Side-chain replacements in a minibinder for ferrous iron transport protein A

The starting design is a 93-residue minibinder with four helices and a short strand, which lies alongside a strand of its target, ferrous iron transport protein A. Every complex described here is a computed model, and every binding outcome is a prediction rather than a measurement.

Target sequence: MNKTKLVHHRLNELPSGSLGIVRQLDNTDAALHRLMAMGMCVGREVKVVRQGNPLIIQLLSARIGVSARLARQVMLELCPAAKQKSQHHAD

Starting binder: SEVEEVLASLPDPLEREGYLLGRRHHEALVAKGVVDGPDLDFEFPPADSREALKEAFERQLRNNLAYVREEFADRPEVIARMERELEIWLALQ

The binder's Phe42 and Phe44 make backbone hydrogen bonds with the target's Ser67 and Gly65, respectively. Together with binder Val6 and Leu10, they also cover a nonpolar patch formed by target Pro54 and Ile56. Acidic binder side chains form salt bridges with target Arg34, Arg50 and Arg69.

Each mutant is made from, and compared with, the best design so far, called the reference. Replacements are always in the binder.

The first mutant has glutamine in place of both Leu40 and Val78, which graze target Arg69 and His33, respectively. On the matter of this pair, predicted binding suffers badly. No reliable bound arrangement emerges. Since both residues are marginal to the interface, the polar replacements may disturb the binder's own packing.

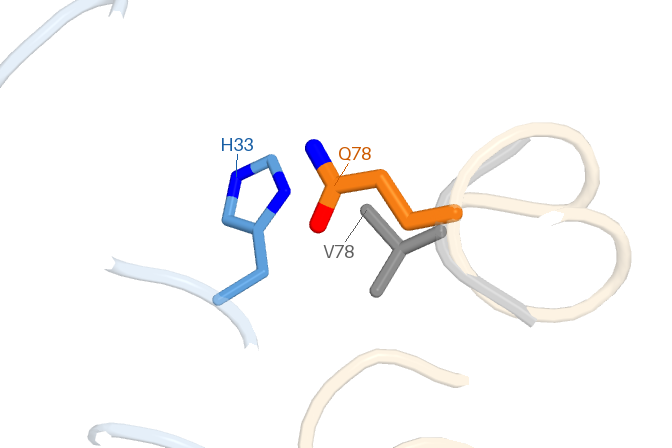
Glutamine in place of Val78 near target His33, with the old side chain gray, the new one orange and the target blue. Throughout, dashed lines are the polar contacts of just the one model drawn; the discussion ignores those that don't recur across predictions.

Next comes glycine in place of Ala47, a loop residue with no lasting target contact. Note: this replacement is expected to leave the complex about unchanged. Glycine makes no lasting contact either, so the missing methyl group probably matters little. The reference stays as it is.

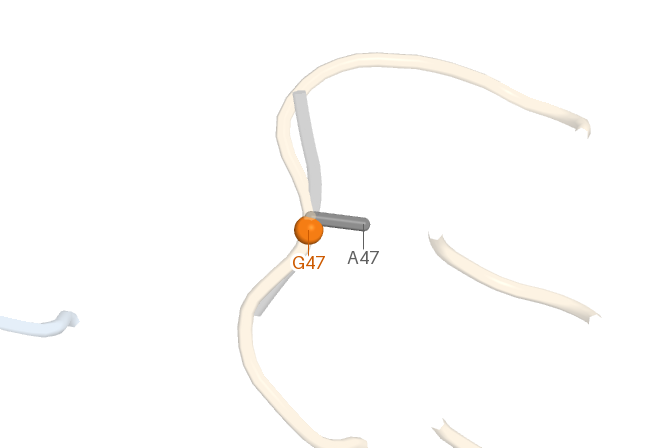
Glycine in place of Ala47, with no target residue near enough to draw.

The third mutant puts glutamate in place of Asp39 and tryptophan in place of Glu85. The old residues form salt bridges with target Arg69 and Arg34, respectively. I'd call this pair a predicted loser for binding. The binder cannot be placed with confidence. Tryptophan cannot supply the charge that suits Arg34, though the longer acid at position 39 may also contribute.

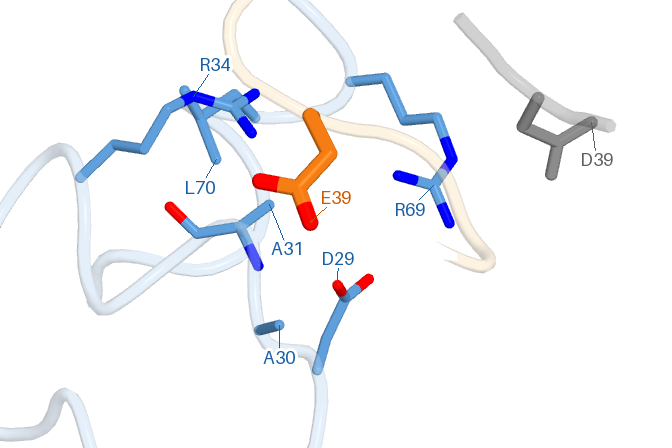
Glutamate in place of Asp39, near target residues including Ala31, Arg34 and Arg69.

Now take glutamine in place of Asp39, the partner of target Arg69, with threonine in place of Val78, at the fringe of target His33. With these replacements, predicted binding suffers. Gln39 touches target Ser67 and hydrogen-bonds to Arg69, Thr78 rests against His33, and the binder shifts, separating its Glu15 from target Arg50. The new contacts may not repay the lost salt bridges.

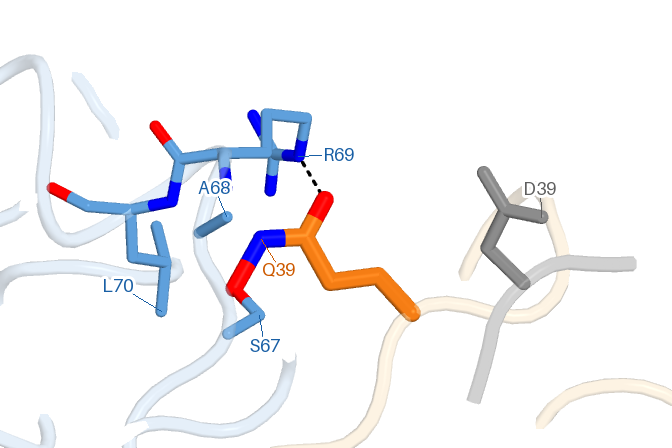
Glutamine in place of Asp39, beside target Ser67, Ala68, Arg69 and Leu70.

The fifth mutant has tryptophan in place of both Leu40 and Met82, which lightly brush target Arg69 and His33, respectively. This pair is expected to weaken the complex greatly. The model offers no dependable placement, and one or both bulky rings may simply lack room.

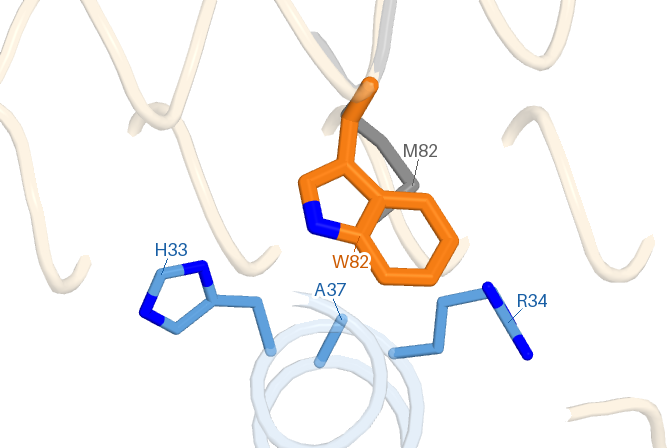
Tryptophan in place of Met82, near target His33, Arg34 and Ala37.

Consider lysine in place of Leu10, a loop residue that leans on target Pro54. I'd call it a heavy loser for predicted binding. No convincing complex forms, plausibly because a charged side chain is a poor cover for a nonpolar patch.

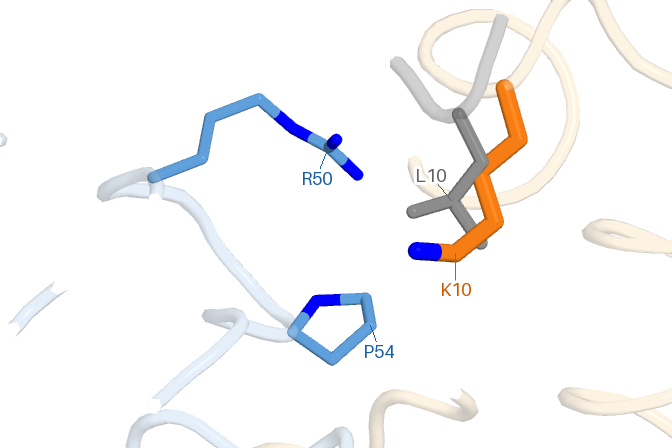
Lysine in place of Leu10, near target Arg50 and Pro54.

The seventh mutant combines aspartate in place of Pro11, which skims target Arg50, with phenylalanine in place of His26, a second-helix residue with no regular target partner. On the matter of this pair, predicted binding improves, and the mutant becomes the reference. Asp11 makes no lasting contact, while Phe26 lies against target Arg34. Aromatic rings suit arginine's flat, charged end, but removing proline may also free the loop, so neither replacement can take sole credit.

The binder also shifts, and its strand pairing slides by two residues. Binder Leu40, Phe42 and Phe44 now bond to the backbones of target Ser67, Gly65 and Arg63, respectively. Binder Leu10 leaves target Pro54 as binder Glu2 reaches it, and binder Val6 and Tyr19 meet target Ile56.

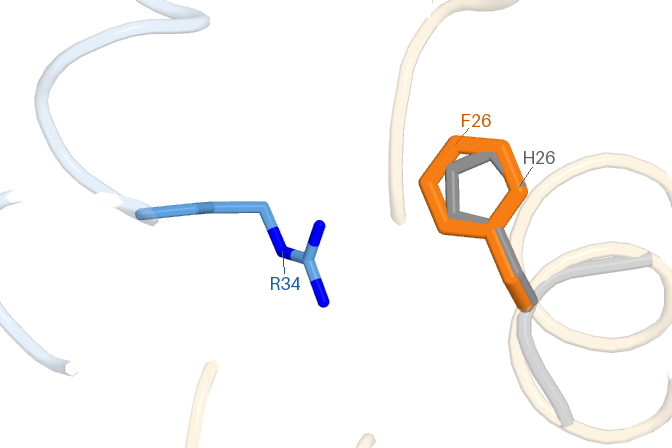
Phenylalanine in place of His26, beside target Arg34.

On this reference comes phenylalanine in place of Leu10, which now just reaches target Arg63. Note: this replacement is expected to weaken the complex. The ring engages Arg63 no more than leucine does. Binder Tyr67 and Phe72 gain contacts with the target's helix, but binder Glu2 leaves target Pro54, suggesting that the extra bulk unsettles the binder's first helix.

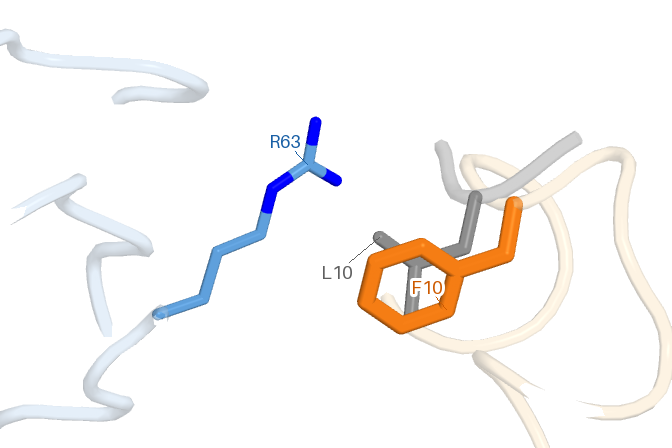
Phenylalanine in place of Leu10, near target Arg63.

The ninth mutant has tryptophan in place of Leu40 and isoleucine in place of Leu65. Leu40 sits against target Pro54 and bonds to the backbone of target Ser67, whereas Leu65 has no stable target contact. I'd call the pair a big loser for modeled binding. Neither new residue holds the target, and the binder moves, taking its Val6 off target Ile56. Tryptophan probably fits poorly where leucine extends the strand pairing, although Ile65 may share the blame.

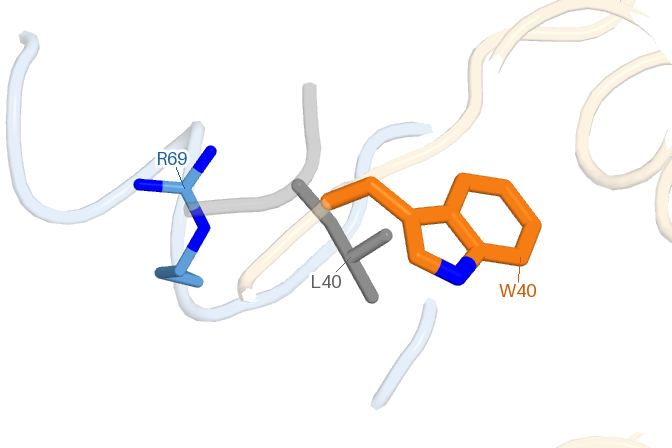
Tryptophan in place of Leu40, shown with target Arg69.

Next is methionine in place of Phe72, a loop residue with no persistent target contact. Here predicted binding suffers severely. Met72 reaches target His33 and Met36, yet binder Glu2, Val6 and Tyr19 lose contacts with the target's Pro54 and Ile56 patch. A local gain seems to be outweighed by losses elsewhere.

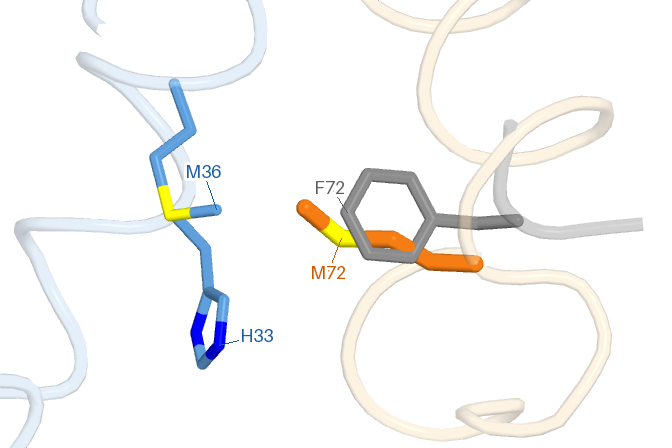
Methionine in place of Phe72, beside target His33 and Met36.

The eleventh mutant puts aspartate in place of Phe44, which nestles against target Ile56, Arg63 and Ile64 and bonds to the Arg63 backbone. This replacement is expected to weaken the complex sharply. No trustworthy placement results. Even with an arginine nearby, a small acid apparently cannot stand in for a broad nonpolar ring, and aspartate is also a poor strand former.

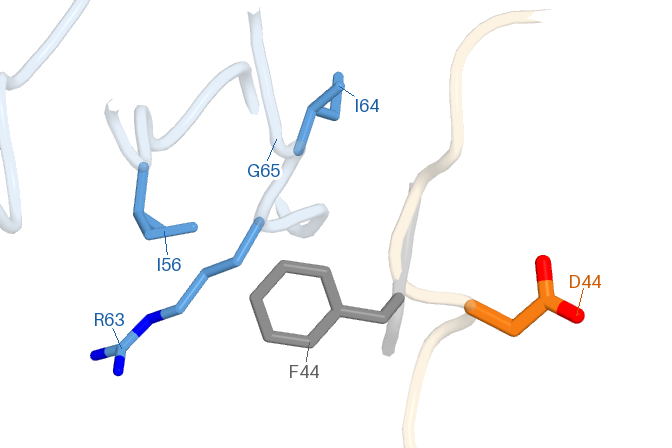
Aspartate in place of Phe44, among target Ile56, Arg63, Ile64 and Gly65.

Now take alanine in place of Phe42, the backbone partner of target Gly65, with arginine in place of Glu85, the salt-bridge partner of target Arg34. I'd call this combination a major loser for predicted binding. Its bound position is uncertain. Alanine may weaken the strand, and Arg85 would set positive charge against positive charge, but the effects cannot be separated.

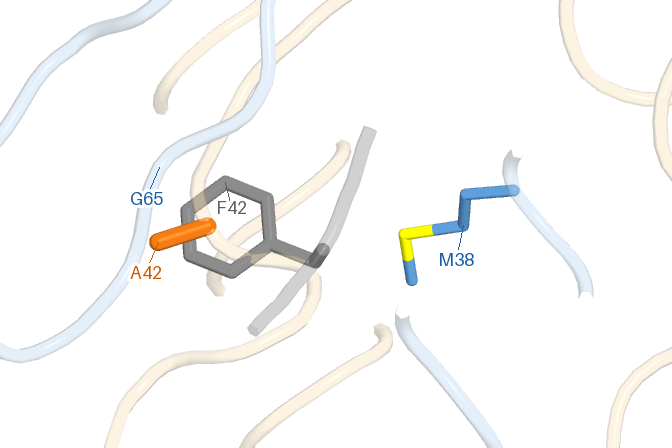
Alanine in place of Phe42, near target Met38 and Gly65.

The thirteenth mutant has valine in place of Asp41, a strand residue that forms a salt bridge with target Arg34 and touches target Leu35 and Leu70. On the matter of this replacement, predicted binding improves, and Val41 joins the reference. It keeps a backbone hydrogen bond to Arg34 and fits among target Leu35, Met38 and Leu70. These greasy surroundings likely prefer a nonpolar residue, enough to offset losing both the salt bridge and binder Phe26's contact with Arg34.

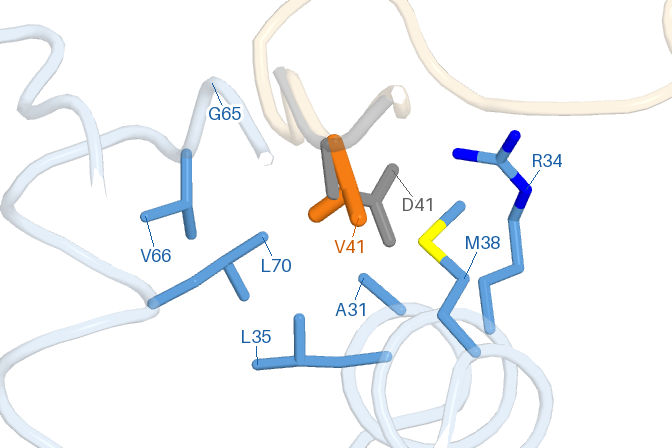
Valine in place of Asp41, among target residues including Arg34, Leu35, Met38 and Leu70.

Next come aspartate in place of Glu2, which rests on target Pro54, and lysine in place of Glu85, still paired with target Arg34. Note: these replacements are expected to weaken the complex greatly. The model finds no secure arrangement. Charge reversal beside Arg34 is again a suspect, and the shorter Asp2 may also fall short of Pro54.

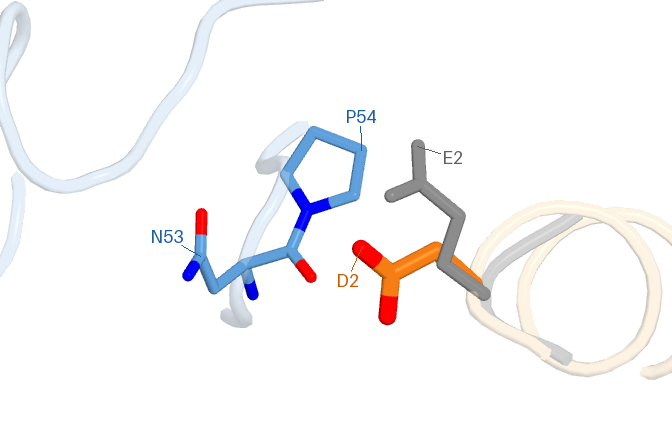
Aspartate in place of Glu2, near target Asn53 and Pro54.

The fifteenth mutant carries valine in place of Phe44, which covers target Ile56, Arg63 and Ile64, and tyrosine in place of Glu85, the acid facing target Arg34. I'd call this pair a predicted loser by a wide margin. Val44 keeps the backbone bond and contact with Arg63 but misses both isoleucines, while Tyr85 touches Arg34 without a salt bridge. Preserving the strand pairing appears insufficient when these side-chain interactions go.

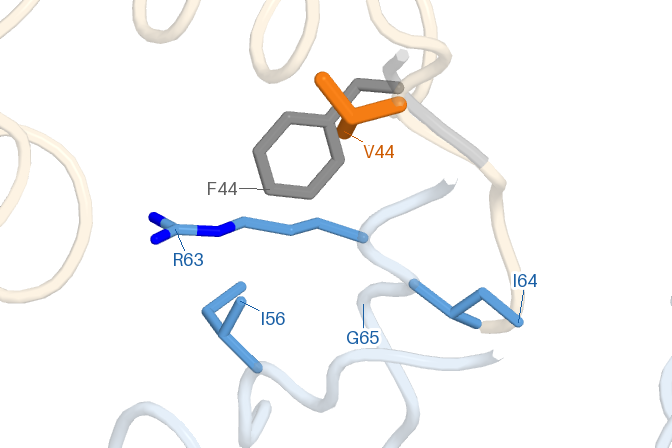
Valine in place of Phe44, among target Ile56, Arg63, Ile64 and Gly65.

Consider phenylalanine in place of Leu29, a second-helix residue in glancing contact with target Arg34. With this replacement, predicted binding suffers. The ring likewise only grazes Arg34, and binder Val41 gains packing against that arginine, so the contacts do not explain the decline.

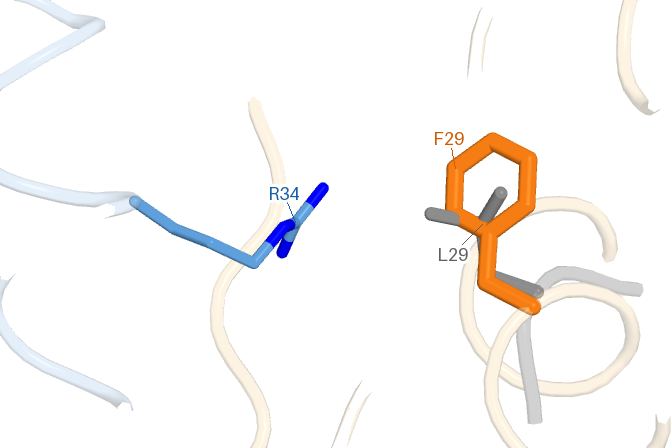
Phenylalanine in place of Leu29, near target Arg34.

The seventeenth mutant has leucine in place of Val6, which covers target Pro54 and Ile56, and proline in place of Phe44, the strand partner of target Arg63. The pair is expected to weaken the complex drastically. No reliable binding geometry emerges. Proline lacks both the aromatic ring and the backbone amide hydrogen used in strand pairing, making it a likely cause, though Leu6 is not tested alone.

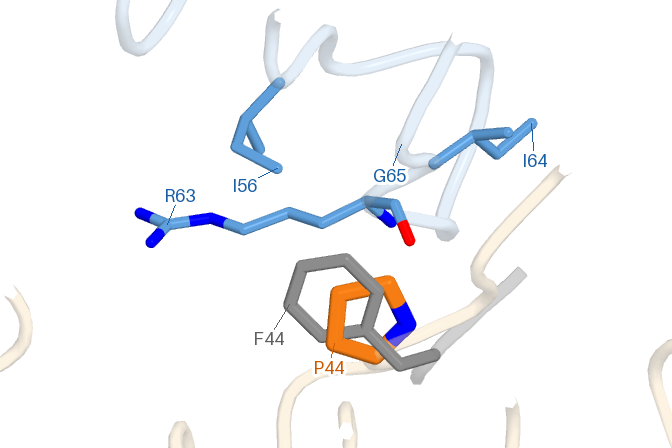
Proline in place of Phe44, among target Ile56, Arg63, Ile64 and Gly65.

Now take alanine in place of Val41, which sits among target Leu35, Met38 and Leu70, with phenylalanine in place of Met82, which scarcely reaches target Ala37. I'd call this pair a predicted winner for binding, and both replacements are kept. Ala41 retains the Leu35 contact and the backbone bond to target Arg34, while Phe82 settles against Arg34 and Ala37. Binder Pro38 gains a backbone hydrogen bond to target Ser67 and a contact with target Arg69. The ring may fill spare room while alanine lets the neighboring loop draw closer, but their separate contributions are unknown.

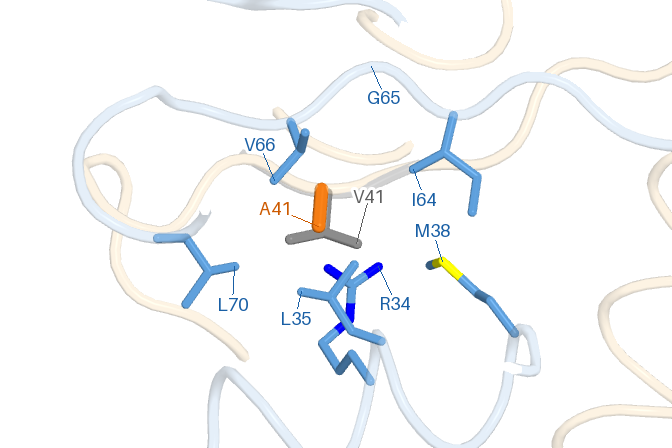
Alanine in place of Val41, among target residues including Arg34, Leu35, Met38 and Leu70.

This mutant is the best design overall, with a confidently modeled interface and far better predicted binding than the start. It carries aspartate in place of Pro11, alanine in place of Asp41, and phenylalanine in place of both His26 and Met82.

Final binder: SEVEEVLASLDDPLEREGYLLGRRHFEALVAKGVVDGPDLAFEFPPADSREALKEAFERQLRNNLAYVREEFADRPEVIARFERELEIWLALQ

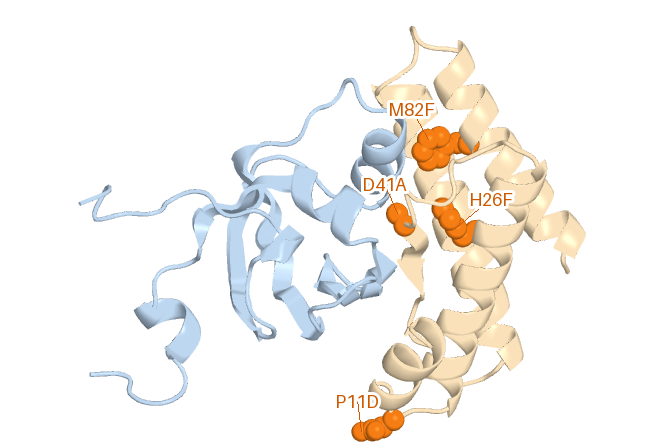
The final complex, with the target pale blue, the binder pale orange and the side chains that differ from the start as orange spheres.

For this target, the predictions favor a binder whose positions 40, 42 and 44 pair with the backbones of target Ser67, Gly65 and Arg63. They favor a large aromatic ring at binder position 44, with aliphatic Val6, Leu10 and Leu40 covering the target's Pro54 and Ile56 patch, and a small nonpolar residue at position 41 facing target Leu35. Along the target's helix, the best model uses phenylalanines at binder positions 26, 72 and 82. It also keeps acids at positions 15, 39 and 85 opposite target Arg63, Arg69 and Arg34, respectively.

The predictions argue against lysine at binder position 10, phenylalanine at 10 or 29, methionine at 72, and giving up the ring at 44. Tryptophan or glutamine at 40, alanine at 42 and loss of the acid at 39 or 85 also look worth avoiding, although that evidence comes only from paired replacements.